# Minibinder variants against blasticidin-S acetyltransferase

Target, blasticidin-S acetyltransferase: MLSLPRLQTVNDERSPALRALRRTPVMEARPLEVYATYACGERGELAGGLVGHVQWQWLHVDLLWVDAGARGAGLGSRLIARAEARAREEFGCIGSQVETWDFQAPGFYQRVGYRLAASIPDYPPGITSHLLVKEL

Starting binder: MSDRDIEKILELLREAGLPESVVDRAREALREKAAKNPQVDDIVSLRLSTAKSGSPEVIAELRNGDVMAIEIEKDGPAYYLDILVYPKN

A model of the two together, with the target as the first chain:
């Protein structure tokens, strides 16, 4: 019967590159989750938020959302900047990445300094996915 | 992390003087975090602290050895609720 720990051990032994990578300090560190920055007013009205996590010294932006009534005032840029500062200063991150679809707001990410690293057409069918990256 | 643990965090936030509406927002964020992330373990200890910014900060040590930090910063007309989970070392 196979289990996840046994499969990991076999994979490590069969891949010299993976074994070497697993011994680096960054791979031995447990993953860190930068969970959320939520922006709200004094009445608790949610204006926007960012959810992300850190893996291998990279910030992964999982979700960025700005309420329609709060758009146009730079809240999205502020949420990104807060996450980047935390990632750089608290967690030693060297980069940030986000995956977005072509009909979403890729222009926003480019304006805050991300660049296109890869595109996957038809993922899902009829939609192109973009991987955007930024050095921190 | 149980609903009871969440209410303990919120009581510290109330003691720090945050508005109840902001505390209610924090409740929803913590419930979502706990529901979606089973590695957000039960609380072993809690303390109210002051972050570098001067903002209230709750530090929770979790049973699995992780730390959860909850900071609420007022910046202009908005409150920013930061929730971080990271290994102690």
């Amino acid at each position: 019967m196979l289990s996840l720990p046994r499969l990991q051990t076999v994979n490590d032994e069969r891949s010299p590159a993976l074994r070497a990578l697993r011994r680096t300090p960054v791979m031995e560190a447990r993953p860190l989750e930068v969970y959320a920055t939520y922006a709200c007013g004094e009445r608790g009205e949610l204006a926007g938020g960012l959810v992300g996590h850190v893996q291998w010294q990279w910030l992964h932006v999982d979700l960025l959302w700005v309420d329609a009534g709060a758009r146009g005032a730079g809240l999205g840029s502020r949420l990104i900047a807060r996450a980047e500062a935390r990632a750089r200063e608290e967690f030693g991150c060297i980069g940030s990445q986000v995956e977005t679809w072509d009909f979403q707001a890729p222009g926003f990410y480019q304006r805050v300094g991300y660049r296109l690293a890869a595109s996957i057409p038809d993922y899902p069918p009829g939609i192109t996915s973009h991987l955007l990256v930024k050095e921190l | 992390m149980s609903d009871r643990d969440i209410e303990k965090i919120l009581e510290l936030l109330r003691e720090a003087g945050l508005p109840e509406s902001v505390v209610d927002r924090a409740r929803e964020a913590l419930r979502e975090k706990a529901a979606k992330n089973p590695q957000v373990d039960d609380i072993v200890s809690l303390r109210l602290s002051t972050a570098k910014s001067g903002s209230p900060e709750v530090i929770a040590e979790l049973r699995n050895g992780d730390v959860m930090a909850i900071e609420i910063e007022k910046d202009g007309p908005a409150y920013y609720l930061d929730i971080l989970v990271y290994p102690k070392n």

All structures and binding outcomes here are model predictions, not experimental measurements.

## 1. Y80→S

With Y80→S, predicted affinity is far lower than for the starting design, which remains the current lead. On binder strand 4, Y80 rests against target A39, L75, L79 and R82 and hydrogen-bonds to R78. Serine trades all this for a hydrogen bond to target T37, and the binder shifts, suggesting that the ring is an anchor.

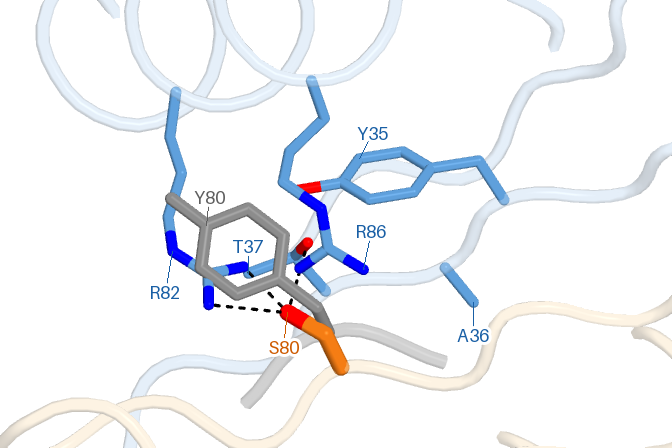
Y80→S with the old binder laid onto the new pose, showing the old side chain in gray, the new in orange and target residues including T37, R82 and R86 in blue. In every panel, a dashed line is a polar contact in that particular model; some don't hold up in repeat predictions, and the text doesn't count them.

## 2. Y80→E

Y80→E also comes out far behind in the prediction. Glutamate touches target T37 and forms a salt bridge with R82, but loses the contacts with L75 and L79 as the binder moves. A charge pair seems a poor substitute for covering these hydrophobic residues.

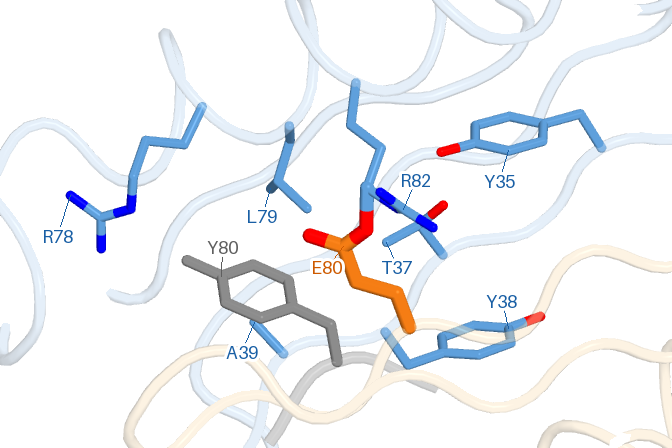
Y80→E with target T37, A39, R78, L79 and R82.

## 3. Y80→I

Predicted binding is reduced by Y80→I. In a shifted pose, isoleucine meets target Y38 and R82 but lacks tyrosine's contacts with A39, L75, R78 and L79. Hydrophobicity alone appears insufficient, perhaps because the branched side chain has too little reach.

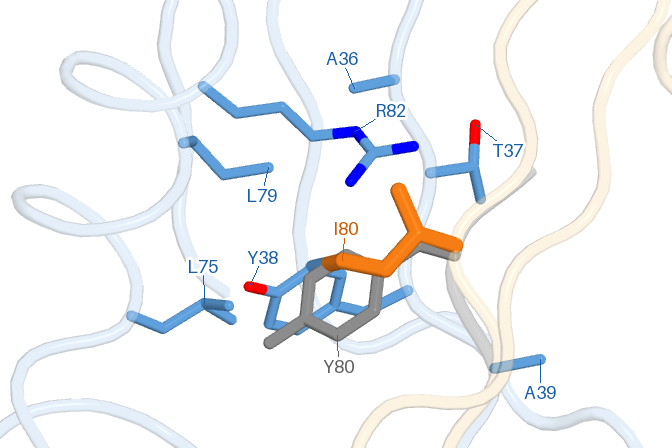
Y80→I with target Y38, A39, L75, L79 and R82.

## 4. A29→L

A29→L comes out ahead in the prediction, and this variant becomes the current lead. On binder helix 2, both alanine and leucine lie against target Y38, but leucine probably covers more of the aromatic ring. Elsewhere, binder Y86 and P87 gain contact with target E33, while binder L81 stops packing against target Y38.

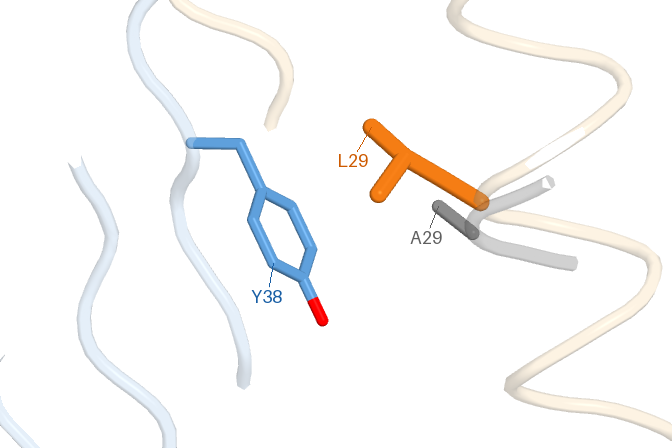
A29→L beside target Y38.

## 5. Y79→E

Y79→E lowers predicted affinity and is not kept. This strand 4 position retains its backbone hydrogen bond to target C40 but loses the ring's contact with target E42. Binder S21 and R25 also lose bonds to the same target loop. A plausible cause is repulsion between the new glutamate and target E42.

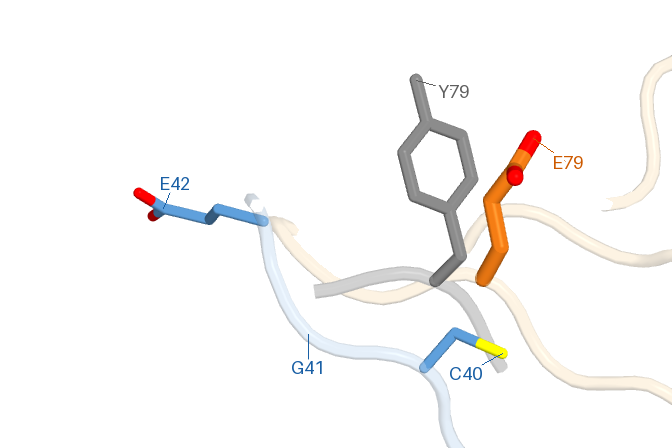
Y79→E with target C40, G41 and E42.

## 6. R25→W

The R25→W variant falls behind the current lead in the prediction. From binder helix 2, arginine lies along target C40 and L46 and hydrogen-bonds to the backbone of G44. Tryptophan adds contact with target Y38 and A39 but gives up that bond. The missing bond, or the ring's bulk, may outweigh the extra packing.

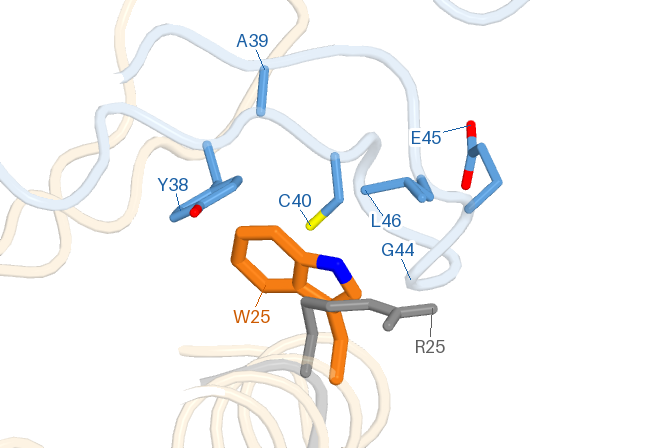
R25→W with target Y38, A39, C40, G44 and L46.

## 7. R25→Q

Predicted binding is essentially unchanged by R25→Q, so arginine stays. Glutamine preserves both the contacts with target C40 and L46 and the hydrogen bond to the G44 backbone. A neutral amide can donate this bond, which suggests that the positive charge is dispensable.

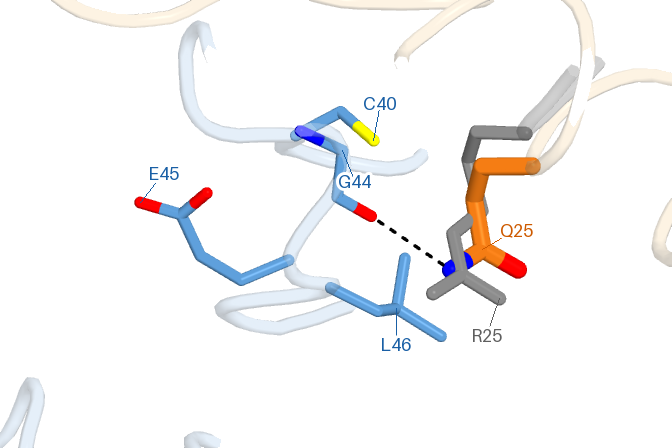
R25→Q with target C40, G44, E45 and L46.

## 8. Y80→S

Made this time on the lead carrying L29, Y80→S leaves the design less likely to bind, by the model. Serine only grazes target Y38 and R82, and the ring's contacts with A39, L75, R78 and L79 disappear. New contacts from binder V22, L29 and P77 apparently cannot compensate, and tyrosine is retained.

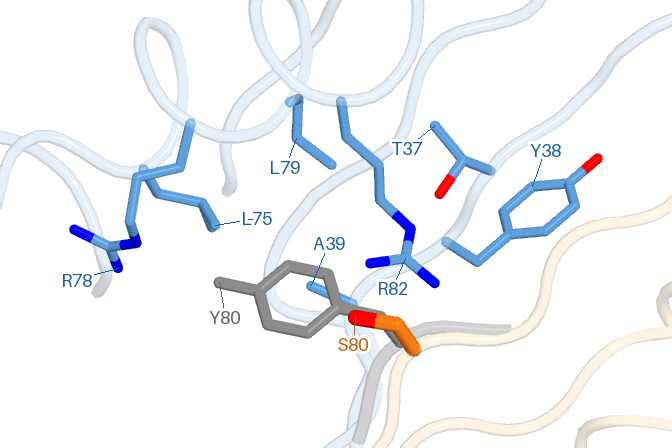
Y80→S with target Y38, A39, L75, R78, L79 and R82.

## 9. L81→H

L81→H comes out about level in the prediction and is not adopted. The backbone hydrogen bond from this strand 4 position to target Y38 persists, and histidine adds contact with target C40. The position may contribute mainly through strand pairing, which either side chain allows.

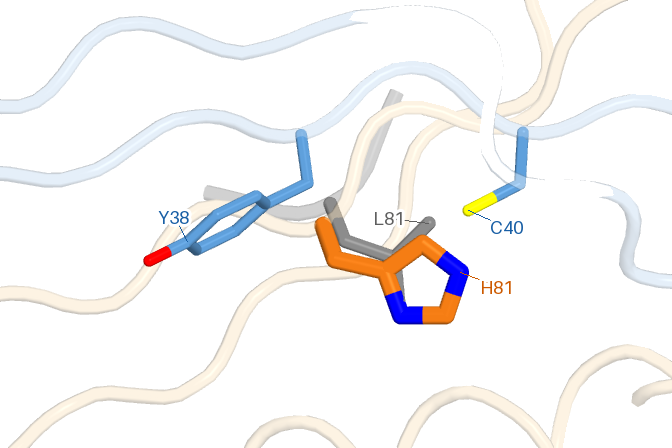
L81→H with target Y38 and C40.

## 10. N89→Q

Predicted affinity hardly moves with N89→Q, and the current lead stands. Neither amide makes lasting contact with the target from the binder's C-terminal loop, so a slightly longer side chain presumably has little to affect.

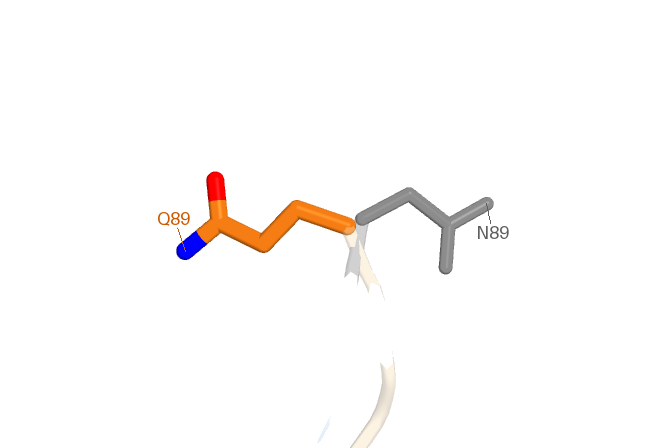
N89→Q, with no target residue near enough to draw.

## 11. K33→I

K33→I improves predicted binding and joins L29 in the current lead. This helix 2 lysine forms a salt bridge with target E33 in the starting design, but with L29 present it only brushes target V34, A36, Y38 and V51. Isoleucine likewise just skims V34, A36 and Y38, so direct contacts do not explain the gain, although an uncharged side chain may suit this largely nonpolar patch. Elsewhere, binder V22 and N37 gain contact with target E42 and V34, respectively.

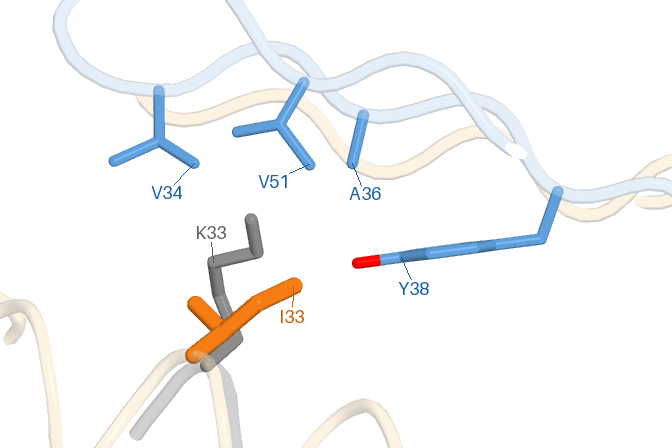
K33→I with target V34, A36, Y38 and V51.

## 12. Y80→W

With Y80→W, the design is about as likely to bind as the current lead, by the model, and tyrosine stays. Tryptophan covers target A39, L75, R78, L79 and R82 and reaches Y38, without tyrosine's hydrogen bond to R78. Set beside serine, glutamate and isoleucine, this suggests that a broad aromatic surface matters more than the hydroxyl.

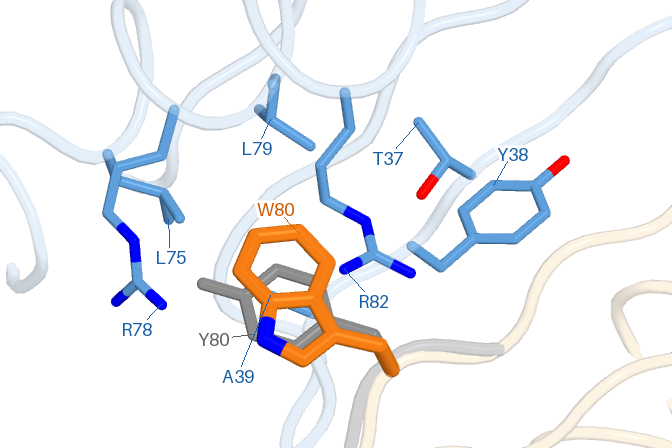
Y80→W with target Y38, A39, L75, R78, L79 and R82.

## 13. Y79→M

Y79→M leaves predicted binding much the same and is not carried forward. Methionine keeps the backbone bond to target C40 and loses the contact with target E42. Glutamate loses that contact too, so its poorer result more likely reflects its charge than the missing ring.

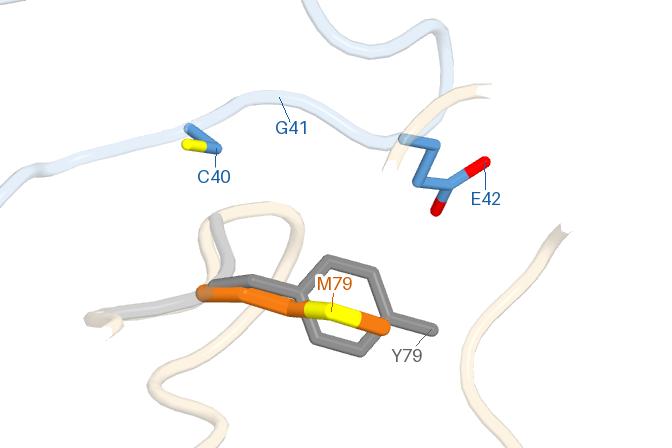
Y79→M with target C40, G41 and E42.

## 14. N37→S

The loop replacement N37→S makes no clear difference to predicted affinity, so asparagine remains. Asparagine sits against target V34, which the shorter serine scarcely reaches. That contact appears to contribute little.

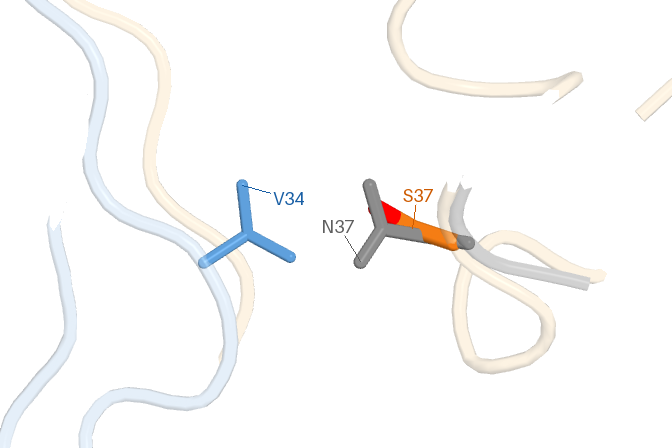
N37→S beside target V34.

## 15. E71→Y

E71→Y roughly ties with the current lead in the prediction and is set aside. On binder strand 3, glutamate forms a salt bridge with target R86, whereas tyrosine leans against the same arginine. Aromatic rings often pair well with arginine, so one interaction may stand in for the other.

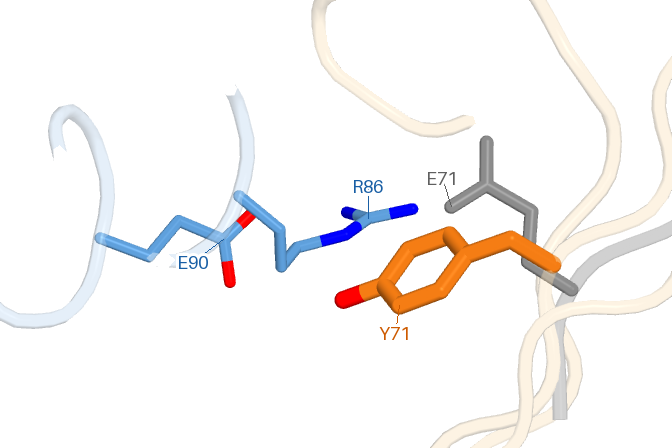
E71→Y with target R86 and E90.

## 16. P77→W

Predicted binding holds steady with P77→W, and proline is kept. From a binder loop, proline makes only glancing contact with target C40, G41 and E42, while tryptophan settles against G41 and A47. The contacts do not explain why the added packing brings no gain.

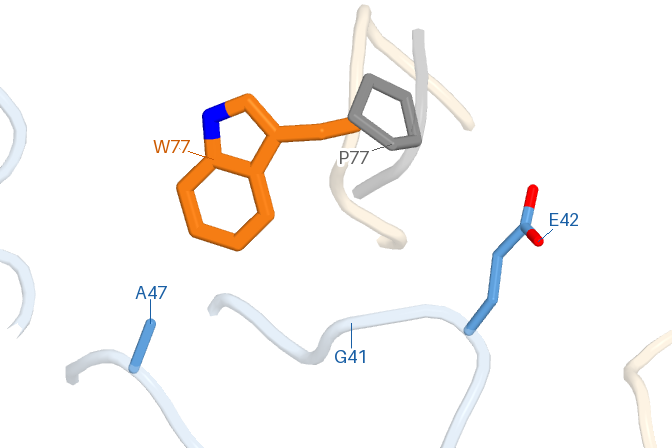
P77→W with target G41, E42 and A47.

## 17. D82→E

D82→E gives similar predicted affinity and does not displace the current lead. On binder strand 4, aspartate hydrogen-bonds to target T37 and forms salt bridges with R82 and R86. The longer glutamate keeps the bridge to target R86 and hydrogen-bonds to Y35 instead. Either acid seems to suit this positively charged patch.

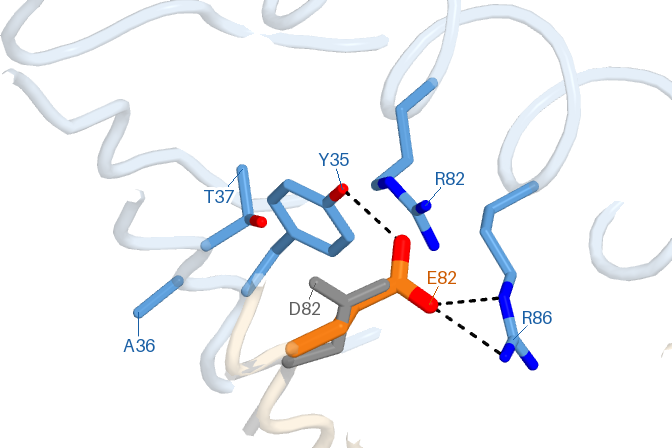
D82→E with target Y35, T37, R82 and R86.

## 18. R25→N

R25→N is about even in the prediction, and arginine again stays. Asparagine loses the contacts with target C40 and L46 but still hydrogen-bonds to the G44 backbone. Arginine, glutamine and asparagine all make this bond while tryptophan does not, suggesting that it matters more here than packing.

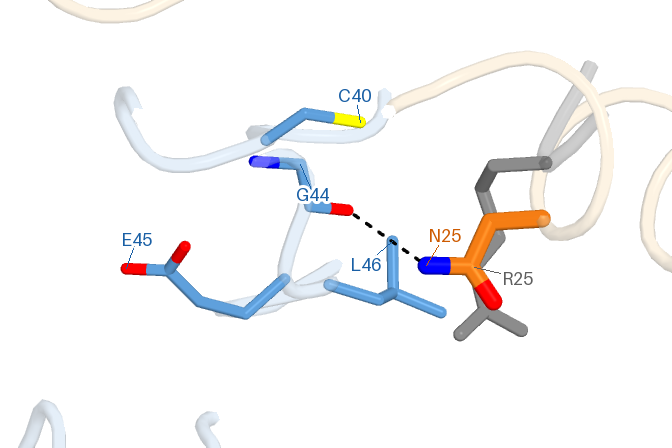
R25→N with target C40, G44, E45 and L46.

## 19. Y79→T

Predicted binding is effectively unchanged with Y79→T, which is not adopted. Like methionine, threonine maintains the backbone bond to target C40 without contacting target E42. Tolerance of a small polar residue supports charge as the likely problem with glutamate.

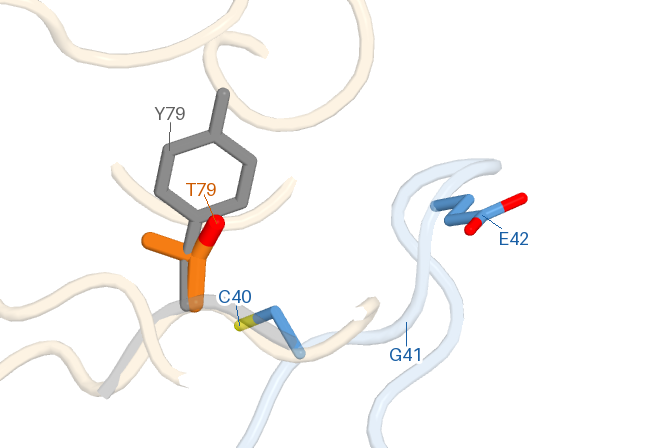
Y79→T with target C40, G41 and E42.

## The final design and what the target wants

The best design overall carries A29→L + K33→I. It comes out far ahead of the start in the prediction, and its interface is modelled with confidence.

Final binder: MSDRDIEKILELLREAGLPESVVDRARELLREIAAKNPQVDDIVSLRLSTAKSGSPEVIAELRNGDVMAIEIEKDGPAYYLDILVYPKN

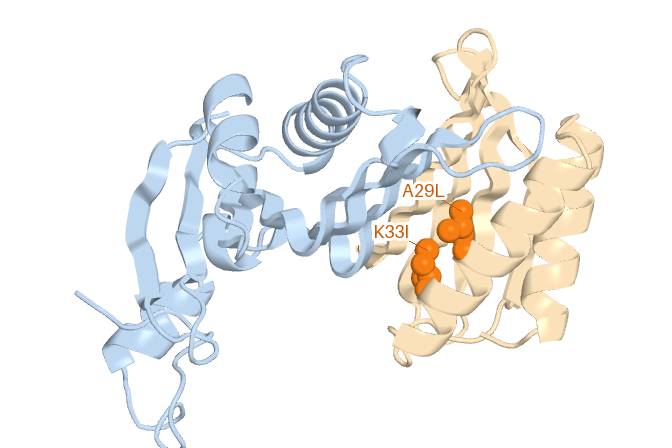
The whole final complex, with the target pale blue, the binder pale orange and side chains that differ from the start as orange spheres.

The predictions favor a binder whose strand 4 pairs with the target backbone between E33 and C40, anchored by a large aromatic residue at binder position 80. Tyrosine or tryptophan there covers target A39, L75, L79 and R82. On binder helix 2, they favor leucine at 29 and isoleucine at 33, near target Y38, and a polar side chain at 25 that can hydrogen-bond to target G44.

Acidic binder residues complement target R82 and R86 in the models, although position 71 also accepts tyrosine. Binder positions 37, 77, 81 and 89 tolerate the replacements tried, and 79 accepts neutral side chains of varied size. The predictions argue against a small, acidic or branched aliphatic residue at binder position 80, tryptophan at 25, and a negative charge at 79 beside target E42.